Substitutions in a minibinder against a Burkholderiales DUF4936 domain-containing protein

Target (possibly a single domain of the protein): MQMSQQWFIYYRIRAEDQAEVIQAVRAFQSALCERWPGLMAQVLRRADRQSELLTLMETYEFEPDRVADDPAWSAGGLPRDIEHAALTLAPWLQSARHTEEFVPCV

Starting minibinder, 88 residues: SAEELFERAERIYRRRLGGNEREERRFLQDLQAAIAVLARAARRARRRRRRFELTPEEEEEYERISPGRPGPEYEELFRGLREEFERQ

In silico complex, binder last:
Amino acid sequence: MQMSQQWFIYYRIRAEDQAEVIQAVRAFQSALCERWPGLMAQVLRRADRQSELLTLMETYEFEPDRVADDPAWSAGGLPRDIEHAALTLAPWLQSARHTEEFVPCV
Amino acid sequence: SAEELFERAERIYRRRLGGNEREERRFLQDLQAAIAVLARAARRARRRRRRFELTPEEEEEYERISPGRPGPEYEELFRGLREEFERQ
Repeated sequence: MQMSQQWFIYYRIRAEDQAEVIQAVRAFQSALCERWPGLMAQVLRRADRQSELLTLMETYEFEPDRVADDPAWSAGGLPRDIEHAALTLAPWLQSARHTEEFVPCV
Repeated sequence: SAEELFERAERIYRRRLGGNEREERRFLQDLQAAIAVLARAARRARRRRRRFELTPEEEEEYERISPGRPGPEYEELFRGLREEFERQ
């Protein structure tokens, strides 16, 4: 738990597609949470005033004390499953998906 | 269809790239980039009521995504991907 990793993935979409994209993200996040016990996932929108482009951020982390932050994630685990699930978003992307990886401070 | 593309992509990375997470993620990123290029062109065609076409810049971008590391599975996937959008 203390070494639990967090992922933040952000990208841009067109504002007119917002509802469809968020629905798709929530759908695959729900499926990922069923596959990965203890996974918590969220989708956020950067607070922008009027813009044709929006920035979305997906967040992923495990509940405290549920999963070691260990090779299972690297060896074919969560990051790969996330990107595979996110293929459904490709038609809406206006930028690459940017991934930021964080661990708790020791 | 998107489901078929998922199945083909999954088969490729499980069979060829399984166990190398970095290479699998890179492959998925390339696939996503390719779909994004094609989808932009398809959206442009629909909005302007014109045939599906890539611009010269998009053609070059699409070629860069599928680099000079040929494997029949990769080439078939990216070729089929483009054909799917052209059939719309």

The site centred on a helical stretch of the target, running from P79 and the polar R80, E83 and H84 to the nonpolar L87, A90 and P91. In the starting design, binder helix 2 laid L28, L31, I35 and A39 along this stretch, and its R43 formed salt bridges with target E16 and D17. Binder helix 1 contributed F6 and Y13. All structures and outcomes were computed, with effects judged by a predicted interface score, and none was confirmed experimentally.

Design 1. The binder helix 2 substitutions R25→Q and Q32→N gave a design far superior to the start by the score. Binder position 25 stayed against target P79. Binder Q32 had rested on target A90, L93 and R97, whereas the shorter N32 hydrogen-bonded to the side chain and backbone of target E83. The binder shifted, bringing its E3 and E7 to target H84 and replacing its E24 with E10 as the salt-bridge partner of target R80. A better-placed amide and less positive charge near that arginine may both have helped, but their effects were not separated. Both substitutions were carried forward.

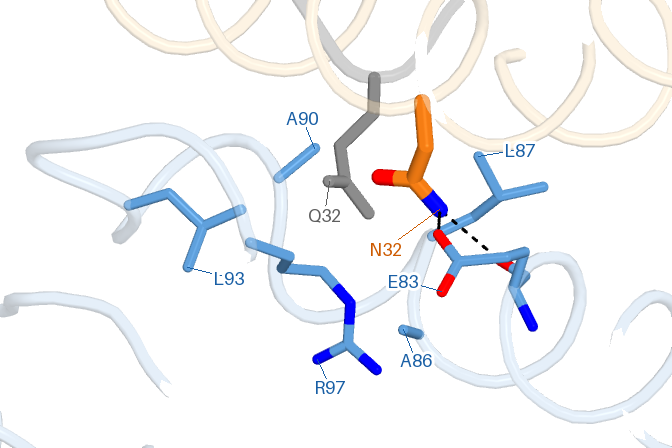
Binder Q32→N with target E83, A90, L93 and R97; in close-ups the old side chain is gray, the new one orange and target residues blue. Dashes in these pictures mark polar contacts in a single prediction; a bond that most other predictions lack is treated as absent in the text.

Design 2. Combining F6→N and E7→G in helix 1 was far inferior to design 1. Binder F6 had lain against target E83, H84 and L87, and binder E7 had hydrogen-bonded to that histidine. The variant could not be placed reliably. Lost aromatic packing, together with a helix loosened by glycine, was a possible cause.

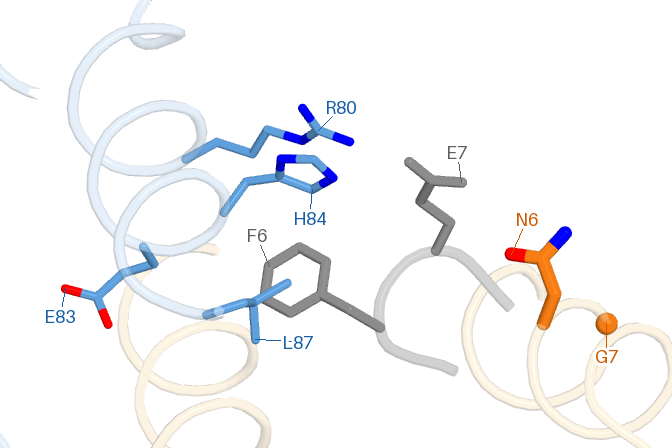
Binder F6→N and E7→G, superimposed on the earlier pose, with target R80, E83, H84 and L87.

Design 3. With E61→R in helix 3, the design was inferior to the best design so far. Neither side chain touched the target consistently. The binder nevertheless moved, losing contacts from its E3, F6 and E7 to target H84, while its E21 and E24 reached target G77 and R80, respectively. The contacts did not reveal why the charge reversal had this effect.

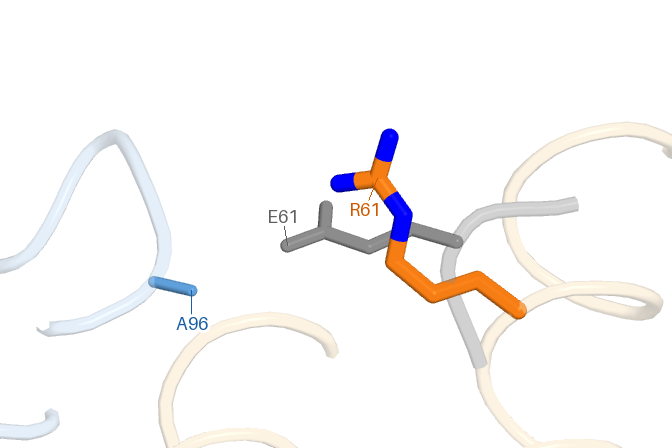
Binder E61→R with target A96.

Design 4. The pair E21→Q and N32→D in helix 2 proved far inferior by the score. Binder E21 had only grazed target A75 and G76, while binder N32 had hydrogen-bonded to target E83. No dependable pose emerged. Aspartate lacks the amide's hydrogen-bond donor and would face a like charge, which suggested repulsion, although E21→Q may have contributed.

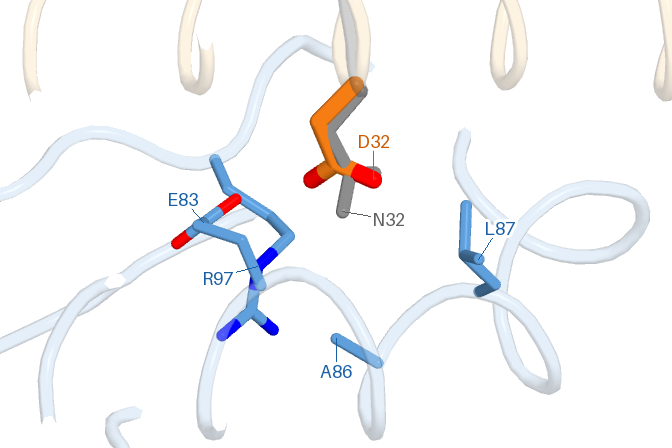
Binder N32→D, superimposed on the earlier pose, with target E83, A86, L87 and R97.

Design 5. E7→H in helix 1 and L28→P in helix 2 were together far inferior to design 1. Binder E7 had hydrogen-bonded to target H84, and binder L28 had leaned on target R80; the variant's placement was uncertain. Proline lacks a backbone NH and may have distorted the main contact helix, though the histidine's share was unknown.

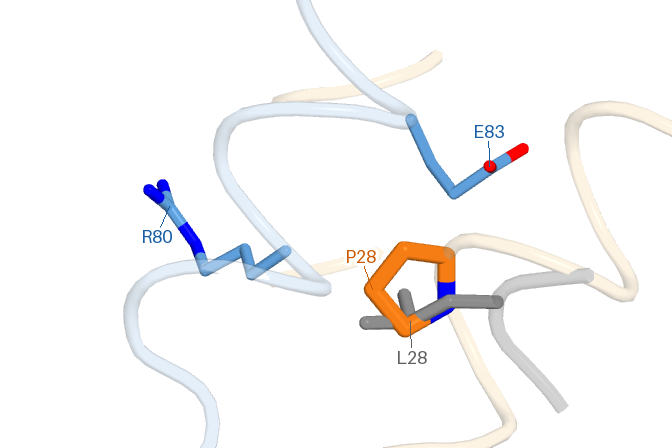
Binder L28→P with target R80 and E83.

Design 6. F6→E alone was comparable by the score to design 1, which was retained. The ring's packing against target E83, H84 and L87 disappeared, and the glutamate found no stable partner. In a shifted pose, binder E21 took over from E10 in pairing with target R80 and hydrogen-bonded to the backbone of target G77. These contacts may have compensated for the lost ring.

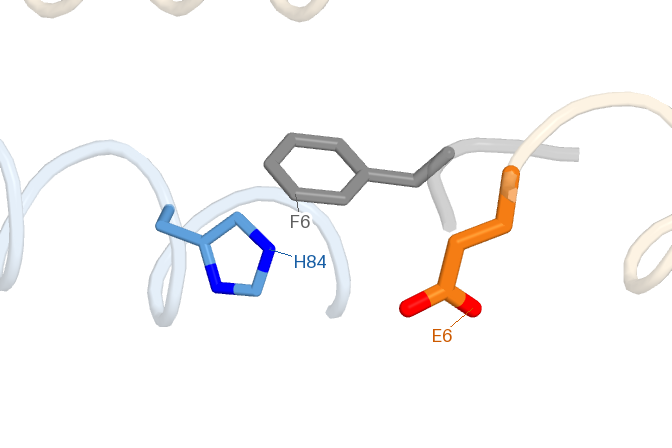
Binder F6→E with target H84, the earlier binder superimposed on the new pose.

Design 7. The substitution A36→F in helix 2 was far inferior to the best design so far. The alanine had fitted against target A90 and L93, and with phenylalanine no reliable complex was predicted. A space suited to a methyl group probably could not accept an aromatic ring without forcing the helices apart.

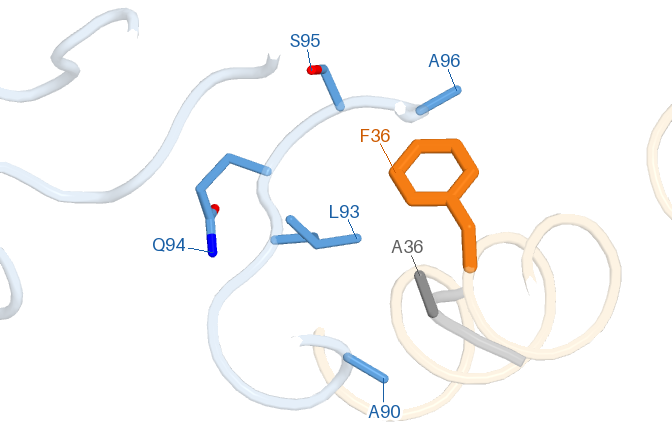
Binder A36→F with target A90 and L93 through A96.

Design 8. Introducing L17→H in helix 1 and R69→Y in a loop made the design superior to design 1. Neither position held a persistent target contact before or after. Elsewhere, binder Q29 gained packing against target E83 and a hydrogen bond to target T99. The benefit thus appeared indirect and could not be assigned to either substitution. Both were carried forward.

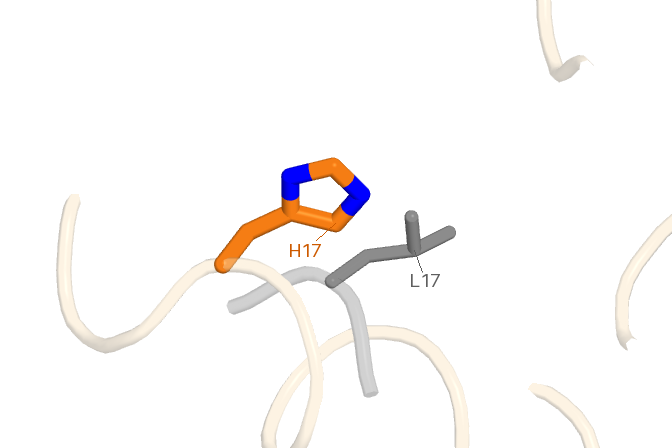
Binder L17→H, with no target residue near enough to draw.

Design 9. E53→A, in a binder loop, was inferior to design 8 by the score. Neither residue engaged the target steadily, yet the pose changed. Binder F6 left target E83 and H84, and binder E7 lost its hydrogen bond, while binder Y13 and E21 met target H84 and G77, respectively. No local contact explained the movement.

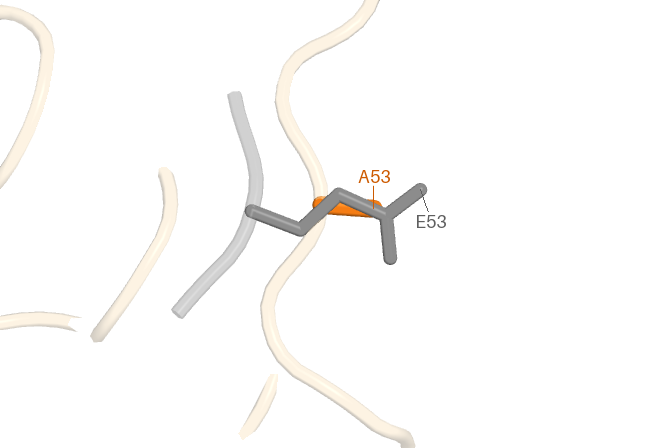
Binder E53→A, with no target residue within drawing range.

Design 10. E24→T in helix 2 was superior to design 8 and was carried forward. Binder position 24 had lost its hold on target R80 in design 1, and threonine likewise made no lasting contact. However, binder R14 no longer lay in a repulsive position beside target R80, so an indirect easing of charge conflict may have been responsible.

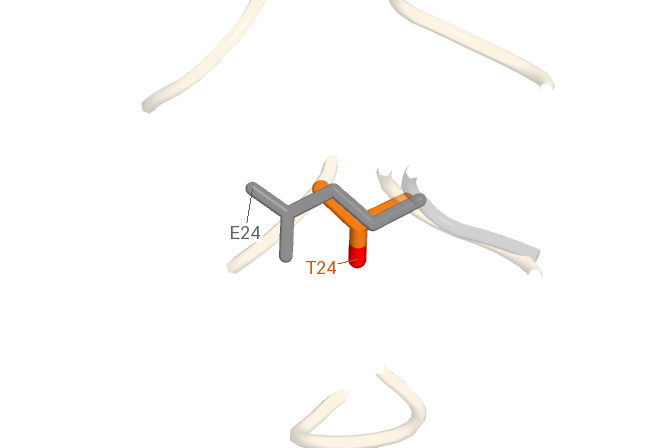
Binder E24→T, with no target residue close enough to show.

Design 11. Q25→D with N32→Q produced a design far inferior to design 10. Binder Q25 had hydrogen-bonded to the backbone of target P79 and R80, and binder N32 to target E83. The variant had no well-defined pose. Aspartate may have been too short or unable to donate the required bonds, and glutamine too long, but neither was tested alone.

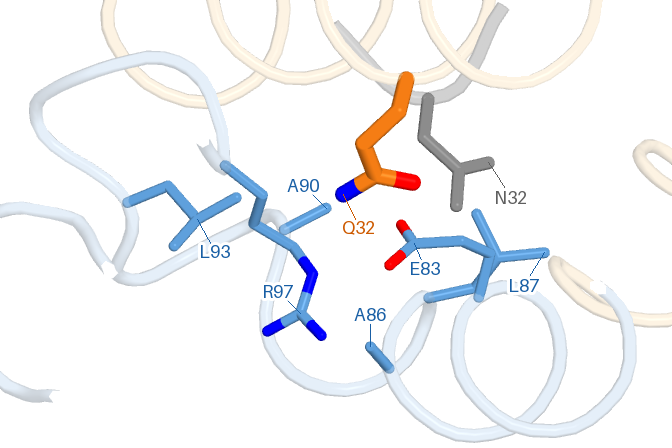
Binder N32→Q with target E83, A86, L87, A90, L93 and R97.

Design 12. Q25→E left the score essentially unchanged and was not adopted. The glutamate still rested on target P79 but lacked the glutamine's hydrogen bonds to the target backbone. Packing by a side chain of this length therefore seemed to matter more than those bonds.

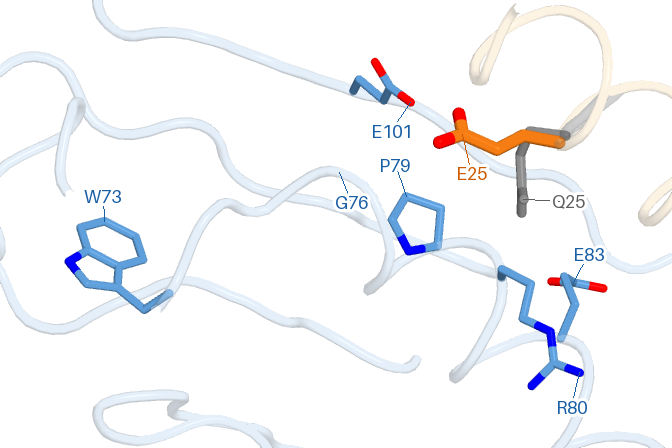
Binder Q25→E with target W73, G76, P79, R80, E83 and E101.

Design 13. With E7→L, the design was on a par with the best design so far, which was kept. Leucine gave up the hydrogen bond to target H84 and only brushed that residue and target R80. Binder E3, a helical turn away, hydrogen-bonded to the histidine instead, perhaps making up the loss.

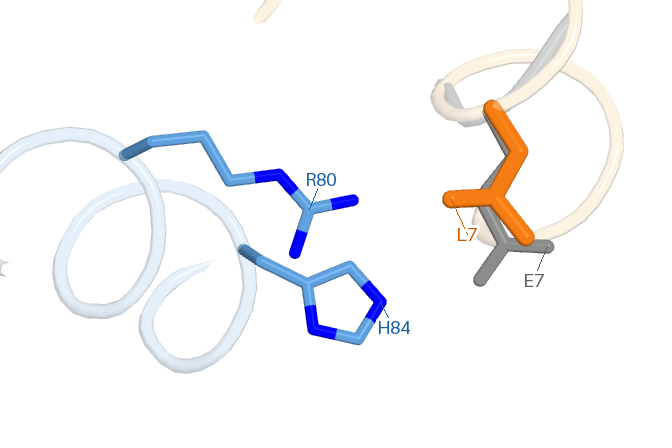
Binder E7→L with target R80 and H84.

Design 14. The helix 2 substitutions I35→M and R40→P were jointly far inferior to design 10. Binder I35 had covered target L87, and binder R40 had hydrogen-bonded to the backbone of target L93. The new complex was too uncertain to interpret. Proline would remove that bond and could bend the helix, while the flexible methionine may also have fitted less well.

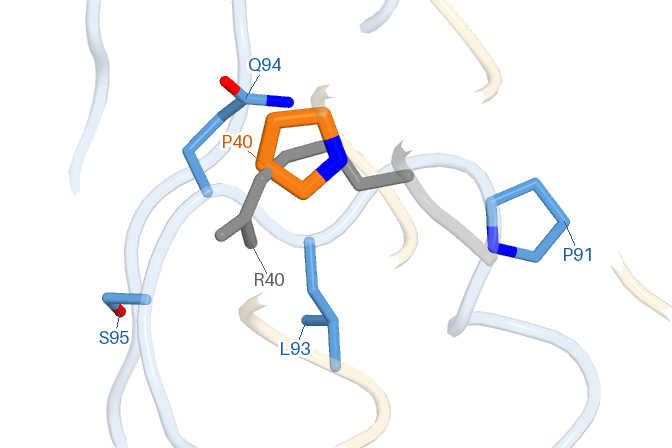
Binder R40→P with target P91, L93, Q94 and S95.

Design 15. The single substitution E10→I in helix 1 was far inferior by the score. Binder E10 had lain against target R80 and formed a salt bridge with it; with isoleucine, no trustworthy placement was found. A branched, nonpolar side chain cannot balance arginine's charge, which pointed to this pair as an anchor of the pose.

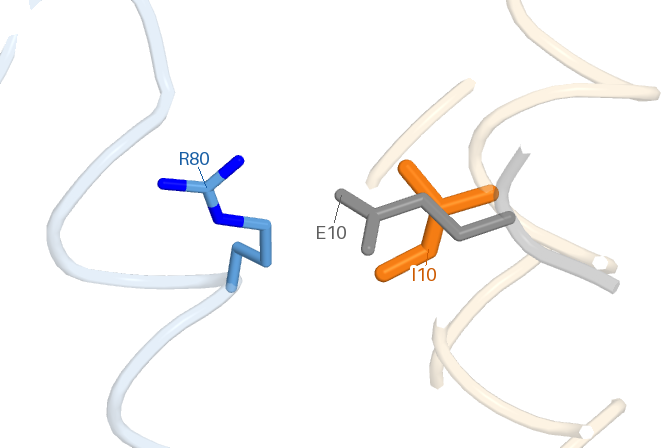
Binder E10→I with target R80.

Design 16. R14→D in helix 1 and Q29→L in helix 2 gave a design far inferior to the best design so far. Binder R14 had scarcely reached target R80, whereas D14 formed a salt bridge with it, and binder position 29 remained against target E83. Binder E21, T24 and L28 added packing, but binder E10 lost its packing on target R80, and binder E7 its hydrogen bond to target H84. The aspartate may have competed for the arginine, or the leucine may have suited its charged neighbour poorly.

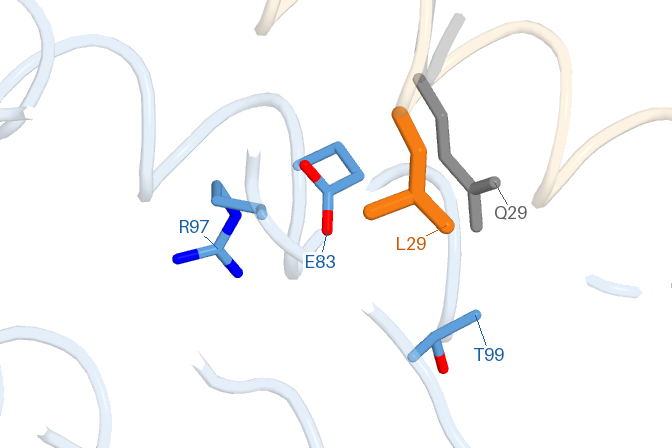
Binder Q29→L with target E83, R97 and T99.

Design 10 was the best overall, carrying L17→H, E24→T, R25→Q, Q32→N and R69→Y. It was far superior to the start by the score, and its interface was predicted with confidence.

Final sequence: SAEELFERAERIYRRRHGGNERETQRFLQDLNAAIAVLARAARRARRRRRRFELTPEEEEEYERISPGYPGPEYEELFRGLREEFERQ

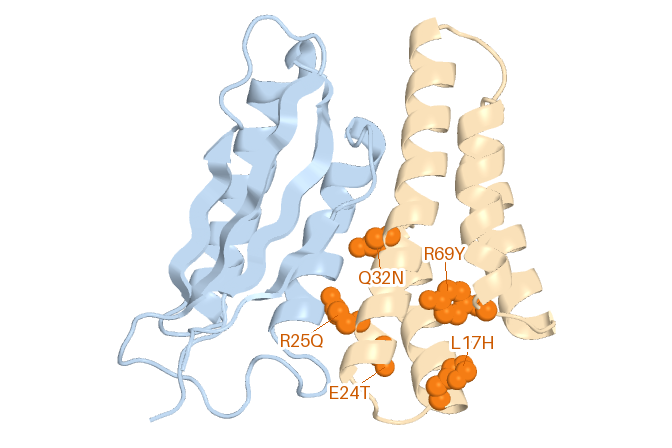
The final complex, with the target pale blue, the binder pale orange and side chains that differ from the start as orange spheres.

The predictions favored a binder that matched both the polar and nonpolar parts of the site. At the polar end, this meant an acidic side chain at binder position 10 for target R80 and, judging from paired substitutions, a short amide at binder position 32 for target E83. Glutamine or glutamate at binder position 25 suited target P79, while binder positions 6 and 7 tolerated glutamate and leucine, respectively. Along the nonpolar part, binder I35 met target L87, and the small binder A36 and A39 fitted against target A90, P91 and L93. Binder R22, R43 and R47 paired with target E101, D17 and E16, respectively, but were never varied. The predictions argued against bulk at binder position 36 and a nonpolar replacement for E10. Less conclusively, because the substitutions came in pairs, they disfavored proline in helix 2, glycine in helix 1 and an acid at position 32.